The target was a cytidyltransferase-like domain-containing protein from Candidatus Nealsonbacteria, possibly a single domain of it.

Target sequence: MASIKYLADNRHKMKRLVLAGGIFDVIHIGHINYFKKAKSLGDTLAVHITEGKSFFNAKKRAAAISAIKFVDFVFIAPGDFCDKNILKKLKPDILMLNDGPDKFDCKGTVVFRKYF

Starting minibinder sequence: QFFFLDLLKNAGSKEGARVLLEQIVEFFQYLRKKGDDDDDDDDDKSKKKAKYARKFFAEYSDDLTEVLSKFMTKEEIKKIAKEAQN

Predicted starting complex, target first:
Amino acid sequence: MASIKYLADNRHKMKRLVLAGGIFDVIHIGHINYFKKAKSLGDTLAVHITEGKSFFNAKKRAAAISAIKFVDFVFIAPGDFCDKNILKKLKPDILMLNDGPDKFDCKGTVVFRKYF
Amino acid sequence: QFFFLDLLKNAGSKEGARVLLEQIVEFFQYLRKKGDDDDDDDDDKSKKKAKYARKFFAEYSDDLTEVLSKFMTKEEIKKIAKEAQN
Repeated sequence: MASIKYLADNRHKMKRLVLAGGIFDVIHIGHINYFKKAKSLGDTLAVHITEGKSFFNAKKRAAAISAIKFVDFVFIAPGDFCDKNILKKLKPDILMLNDGPDKFDCKGTVVFRKYF
Repeated sequence: QFFFLDLLKNAGSKEGARVLLEQIVEFFQYLRKKGDDDDDDDDDKSKKKAKYARKFFAEYSDDLTEVLSKFMTKEEIKKIAKEAQN
């Protein structure tokens, strides 16, 4: 698990950075397919573990996501997945969204949507 | 129901597979205990999950052993499952 400061300080090493995010409570195949697709879009996949109602606490959820072969970095931070302060610090090339009805306007980032 | 096997297939290391297995064990212990306590929860999904949890770690399926064999031995798998049940 990495801090946002570490990721920002090392951003130049990540080349094409993909940012994914969610609660990711009890991992299932849909999450695996999401991470596999996200990783295929770039060179580095970072995953934002958001806060929310869950069975596993954030540290356990982060440990599970870190264990998956497609995921390069995991961080825990408050706020929504597309928080402006996080995006400003990390400047991902691609923002990987789950399937959903609403779209995000994420400044300077290509938004990609994937079905589970 | 058996999506956890696919999860374990995608572990990136021996330590990663251990983390994932231990969390699967923790979740199934929760489901097993909830079903055994019989808290008057008449949710058929909860009861079905509790039955599955009771059998998962008393018997490793051939599928579970096959998936984990690339990361650990049968003895390591048995040890983790036994420790998690105690």

All structures and binding changes described here were computed, not observed experimentally.

The first variant, D6W+Y30Q, was predicted to be harmful. In the parent sequence, Asp6 of binder helix 1 lay against target Ile29, and Tyr30 of helix 2 against target Phe55. The variant could not be docked reliably, so either the added bulk of tryptophan or the loss of the tyrosine ring might have been responsible.

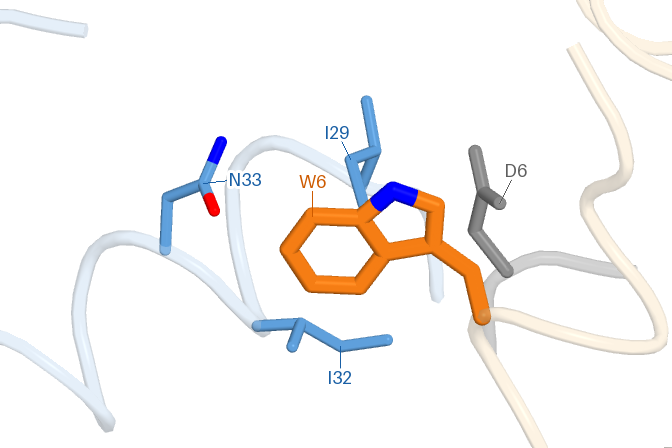
D6W near target Ile29, Ile32 and Asn33, with the old side chain in gray, the new one in orange and target residues in blue. Each close-up shows one of several predicted models, with close polar atoms joined by dashes; the text goes by what most predictions agree on, which may be fewer bonds.

N10Q+E26K weakened predicted binding. Binder Asn10, in helix 1, had contacted target Ile32 and shared a backbone hydrogen bond with target Lys69, while Glu26, in helix 2, had formed a salt bridge with target Lys60. No dependable complex emerged, but placing one lysine opposite another was a plausible cost.

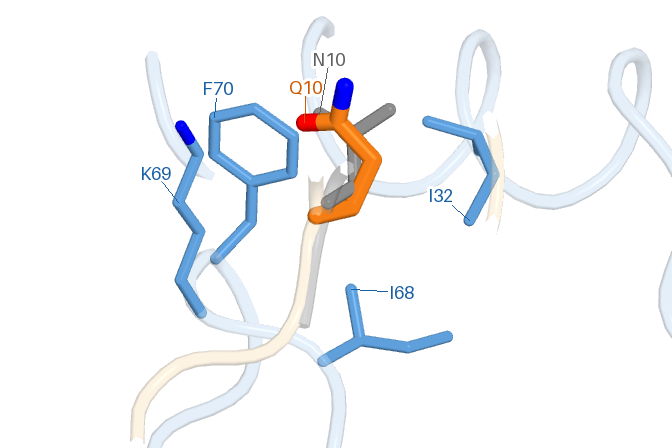
N10Q beside target Ile32, Ile68, Lys69 and Phe70.

With L20I+Q23R, both in helix 2, predicted binding was weaker. Binder Leu20 had rested on target Ala64 and Ala67, and Gln23 had contacted target Phe56 and hydrogen-bonded to the backbone of target Lys60. The variant's placement was uncertain. Isoleucine branches closer to the backbone and arginine is longer and charged, so either could have disturbed the fit.

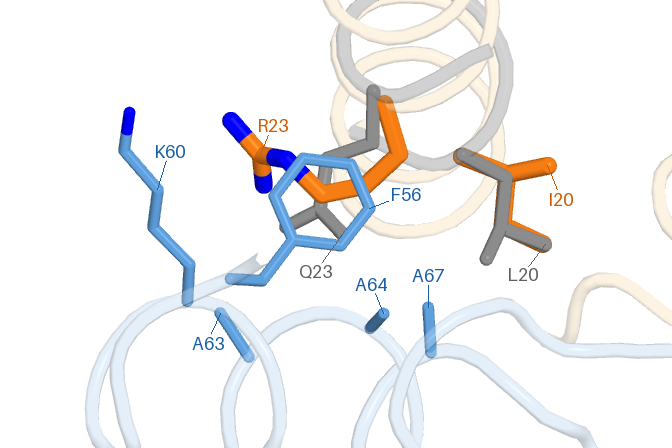
L20I+Q23R with target Phe56, Lys60, Ala63, Ala64 and Ala67.

L7W+Q23D was predicted to be very harmful. Binder Leu7, in helix 1, had sat against target Ile27 and Ile32. With no reliable pose, the cause remained open: tryptophan may have crowded these isoleucines, and aspartate may have been too short to reach the backbone of target Lys60.

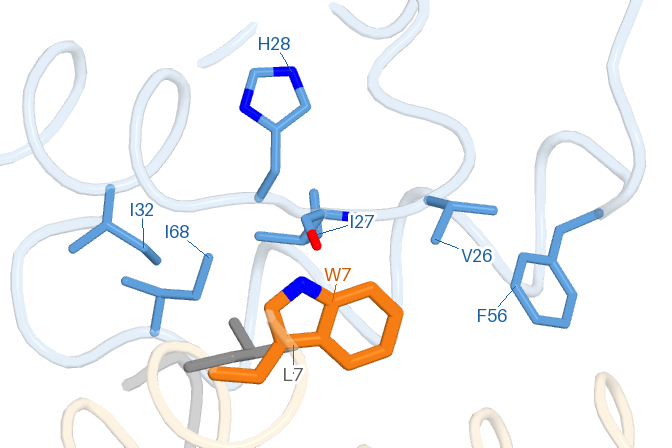
L7W with target Val26, Ile27, His28, Ile32, Phe56 and Ile68.

Predicted binding was much weaker for N10G+Q23K, which also lacked a trustworthy pose. Glycine removed the side chain that had met target Ile32 and may have loosened helix 1. Lysine replaced the neutral amide of binder Gln23 with a positive charge near target Lys60.

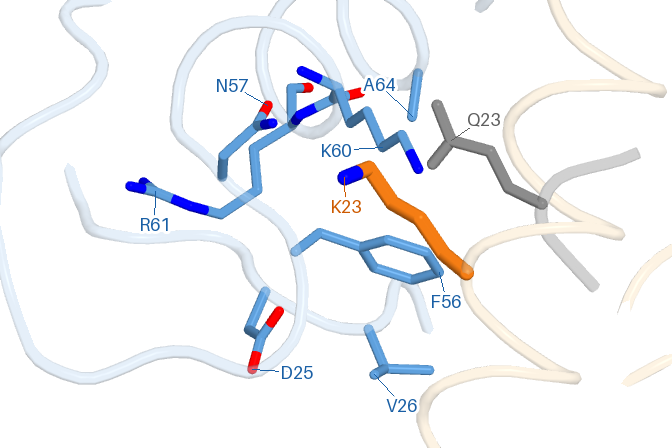
Q23K, laid onto the parent's pose, among target Asp25, Val26, Phe56, Asn57, Lys60, Arg61 and Ala64.

D6E+K9S, in helix 1, was predicted to be harmless, ranking about level with the parent sequence, and was not carried forward. Binder Glu6 met target Ile29 as aspartate had, and Ser9 only grazed target Lys69, like the lysine before it. Both positions appeared to tolerate these exchanges.

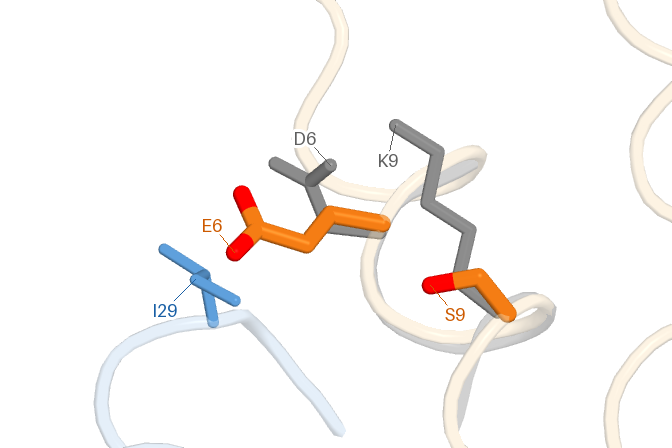
D6E+K9S with target Ile29.

The single substitution E26S was predicted to be harmful. Binder Glu26 had leaned on target Phe56 and paired with target Lys60, whereas serine made only glancing contact with target Phe55 and Phe56. The glutamate's charge, its length or both evidently contributed.

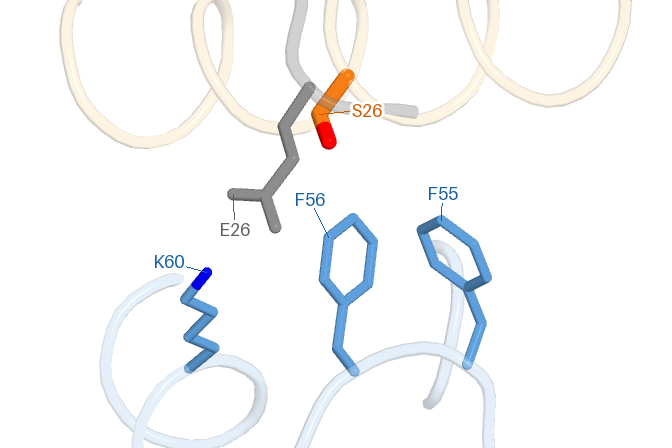
E26S near target Phe55, Phe56 and Lys60.

L20Y alone made predicted binding much weaker, and the model could not place the binder with confidence. Leucine had covered target Ala64 and Ala67, whose small side chains let a partner helix approach closely. A rigid ring with a polar tip probably suited this nonpolar surface less well.

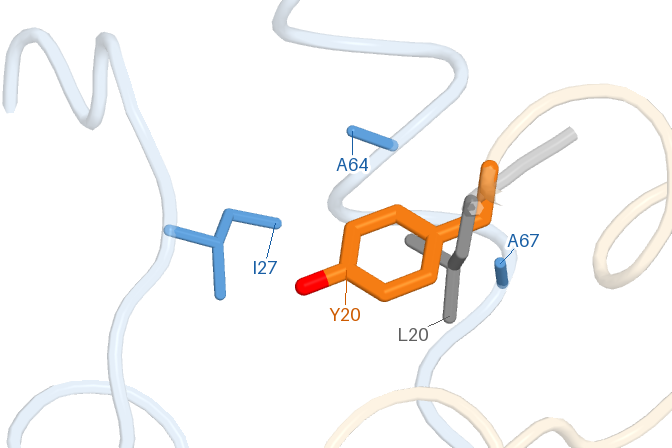
L20Y facing target Ile27, Ala64 and Ala67.

For E26A, predicted binding was weaker. Like serine, alanine lost the salt bridge to target Lys60 and merely brushed target Phe55 and Phe56. Because alanine favors helices, the result pointed to lost contacts rather than a destabilized helix 2.

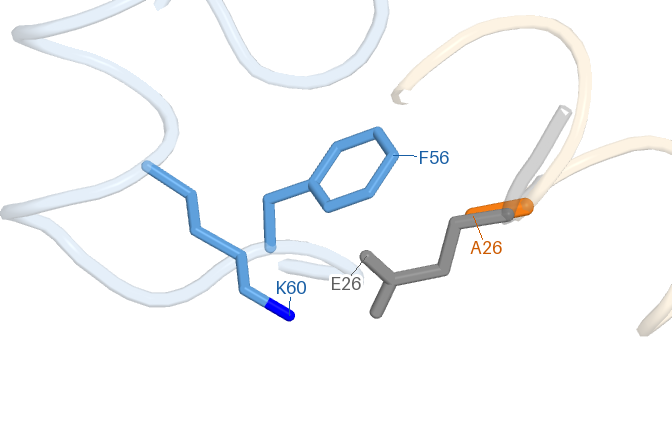
E26A near target Phe56 and Lys60.

A11L+F27Y was predicted to be harmful and gave no well-defined complex. Binder Ala11, in the loop after helix 1, had scarcely reached target Ala67 and Lys69, while Phe27, in helix 2, had nestled against target Val26 and Phe55. Extra bulk in the loop or a hydroxyl in this hydrophobic contact could have explained the result.

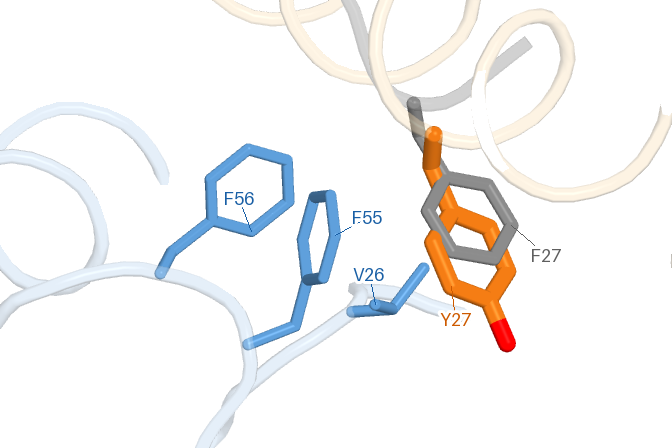
F27Y with target Val26, Phe55 and Phe56.

G12N was predicted to be helpful and gave the new parent sequence. Binder Gly12, in the same loop, had offered only a backbone hydrogen bond to target Ala67. Asparagine kept that bond, added another to the backbone of target Ser66, and settled against target Ala67 and Lys69. Its short amide seemed well matched to the exposed backbone at the end of this target helix.

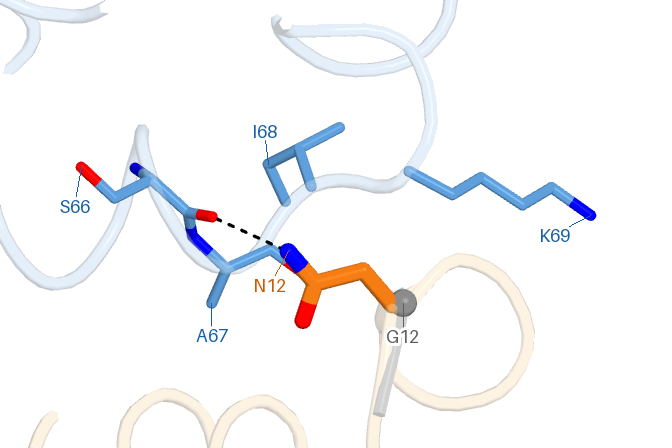
G12N beside target Ser66, Ala67, Ile68 and Lys69.

N10H+A11M gave weaker predicted binding. Binder His10 kept asparagine's contacts with target Ile32 and Phe70 and the backbone bond to target Lys69, though it no longer rested against that lysine. Met11 reached target Ala67 and Ile68, and Asn12 gained a hydrogen bond to the Ala67 backbone. Binder Leu20, however, lost target Ala64 and Ala67, which may have outweighed these gains.

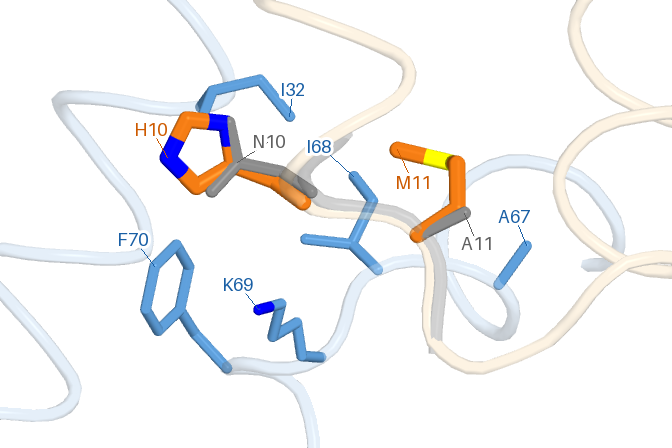
N10H+A11M with target Ile32, Ala67, Ile68, Lys69 and Phe70.

For L7A+N10H, predicted binding was stronger, and both substitutions were carried forward. Binder Ala7 retained target Ile27 and Ile32 but gave up leucine's contact with target His28, while His10 preserved the contacts of Asn10. Binder Phe3 exchanged its packing against target Ile29 for a backbone hydrogen bond, and Asp6 reached target Ile32. The smaller Ala7 may have let helix 1 settle differently, although neither substitution was tested alone.

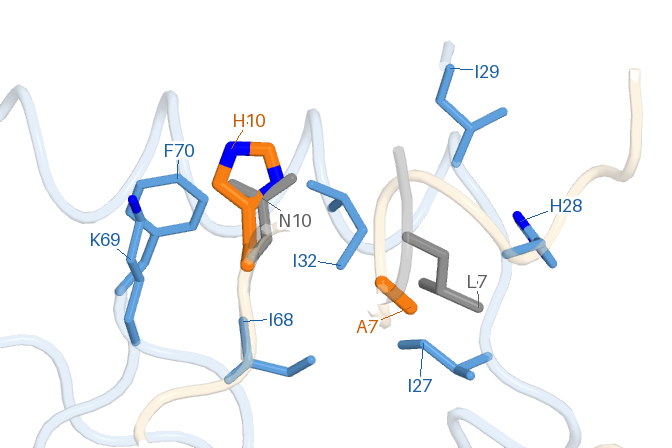
L7A+N10H with target Ile27, His28, Ile29, Ile32, Ile68, Lys69 and Phe70.

L20F+Y30R was predicted to be harmful. Binder Phe20 added target Ile27 to leucine's partners, by then Ala64, Ala67 and Ile68. Arg30 stayed against target Phe55 and hydrogen-bonded to its backbone, and binder Phe4 gained target Val26. Yet binder Phe3 lost its bond to target Ile29 and Asp6 left target Ile32, suggesting that the local gains came with a shift of helix 1.

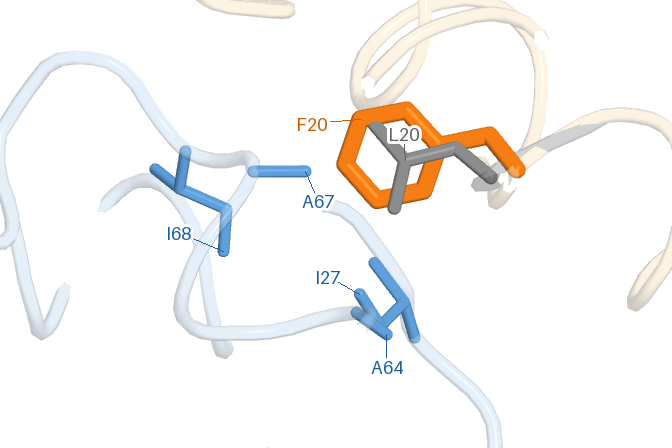
L20F facing target Ile27, Ala64, Ala67 and Ile68.

Predicted binding was far weaker with V19A+L20V. Binder Val19, in helix 2, had covered target Ala63, next to the patch occupied by Leu20. No credible pose was obtained, but shortening both side chains probably left this nonpolar face underfilled.

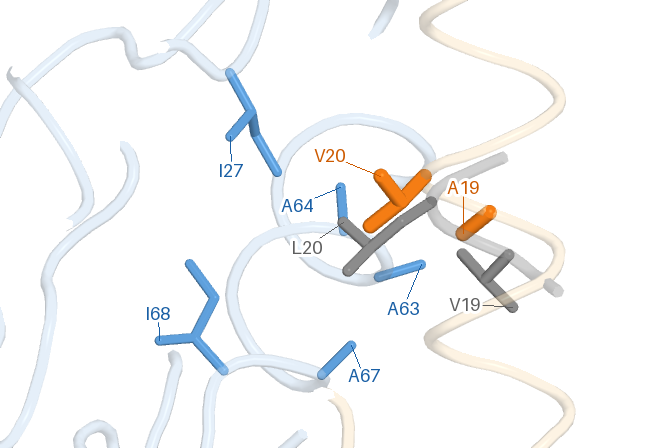
V19A+L20V opposite target Ile27, Ala63, Ala64, Ala67 and Ile68.

V19D+L20G was predicted to be highly harmful, and its binding mode was unresolved. Aspartate introduced a charge where valine had met target Ala63, and glycine removed the side chain covering target Ala64, Ala67 and Ile68. Both residues are also poor helix formers.

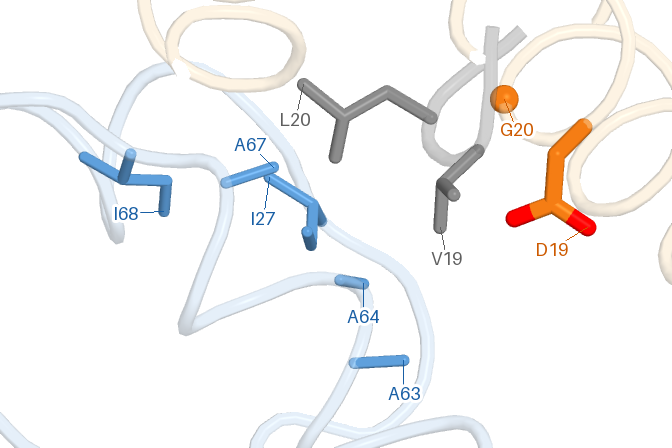
V19D+L20G opposite target Ile27, Ala63, Ala64, Ala67 and Ile68.

N12K+L20Y greatly weakened predicted binding. Binder Lys12 kept asparagine's contacts and added target Ile68 and a hydrogen bond to the backbone of target Val71. Tyr20 reached target Ile27 and bonded to the backbones of target Ala64 and Ile68. Meanwhile, the binder lost the Phe3 bond to target Ile29, the Asp6 contact with target Ile32 and the packing of Gln23 against target Lys60, though Phe4 gained target Val26. Given the earlier L20Y result, tyrosine was the likelier cause.

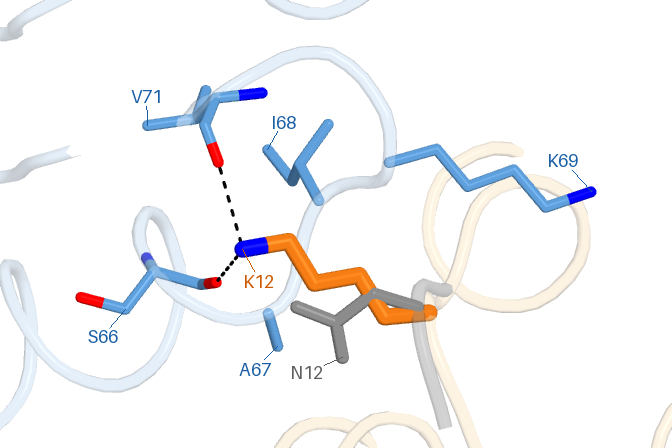
N12K beside target Ser66, Ala67, Ile68, Lys69 and Val71.

D6P+K70E was predicted to be helpful and became the parent sequence. Binder Asp6 had contacted target Ile29 and Ile32, whereas Pro6 only skimmed Ile29. Binder Phe4 gained target Val26 and His28, and Ala7 traded target Ile27 for His28. Proline is often tolerated in a helix's first turn and may have repositioned it. Binder position 70, in a loop, had no lasting target contact as either lysine or glutamate, and its contribution could not be separated.

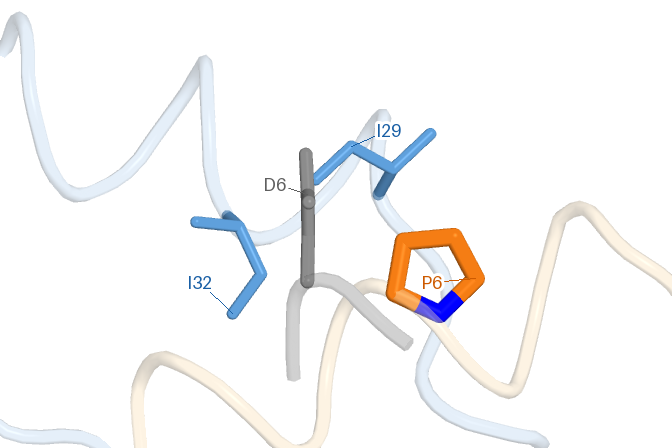
D6P near target Ile29 and Ile32.

With A11M+L64I, predicted binding was much weaker. Binder position 64, in helix 3, made no persistent target contact before or after. Met11 engaged target Ala67 and Ile68, but binder Asn12 exchanged its hydrogen bond to the target Ser66 backbone for one to Ala67, and Leu20 lost target Ala64 and Ala67. The same Leu20 loss had occurred with N10H+A11M, suggesting that methionine displaced it, although an effect of L64I on the fold was not excluded.

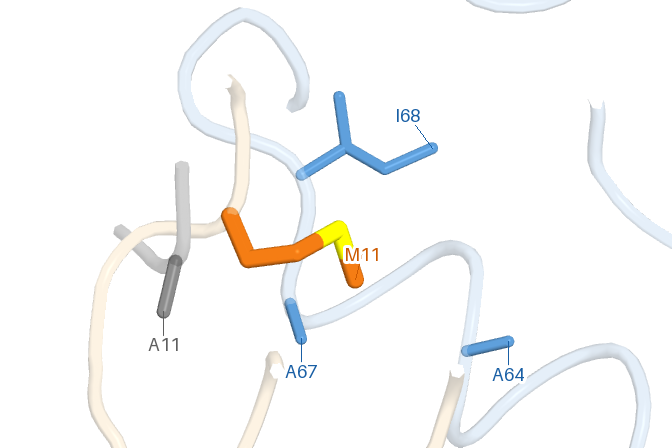
A11M with target Ala64, Ala67 and Ile68.

The best design overall carried D6P+L7A+N10H+G12N+K70E. Its predicted binding was much stronger than that of the starting design, and its interface was modelled with confidence.

Final sequence: QFFFLPALKHANSKEGARVLLEQIVEFFQYLRKKGDDDDDDDDDKSKKKAKYARKFFAEYSDDLTEVLSEFMTKEEIKKIAKEAQN

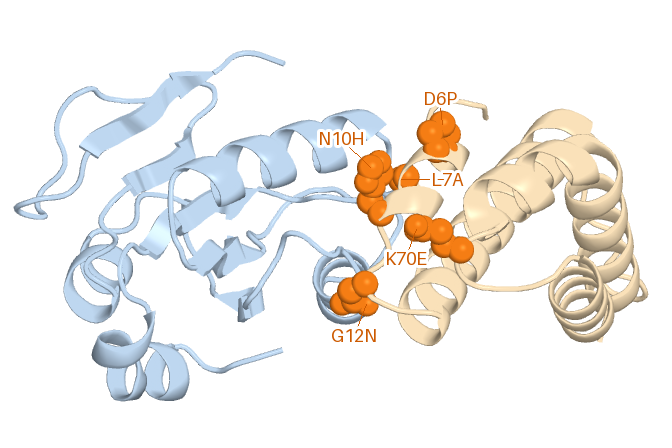
The final complex, with the target in pale blue, the binder in pale orange and side chains that differ from the start as orange spheres.

Taken together, the predictions favored a binder whose helix 2 presented medium-sized aliphatic side chains, Val19 and Leu20, to target Ala63, Ala64, Ala67, Ile68 and Ile27. Further along, they favored the neutral amide of Gln23 at the target Lys60 backbone and the long acidic Glu26 opposite its charge, with aromatic Phe27 and Tyr30 against target Phe55. Around helix 1, the preferred binder combined Phe4, Pro6, a small Ala7 and His10 along target Val26, His28, Ile32 and Phe70. Backbone hydrogen bonds joined binder Phe3, His10 and Asn12 to target Ile29, Lys69 and Ala67, respectively, and the short polar Asn12 also reached target Ser66.

The predictions most clearly disfavored tyrosine at binder position 20 and small uncharged residues at 26. Other replacements of Leu20, charged residues at 23 and bulk at 11 also fared poorly, though only in paired substitutions. Additional local contacts were no guarantee of stronger predicted binding when established ones were lost elsewhere.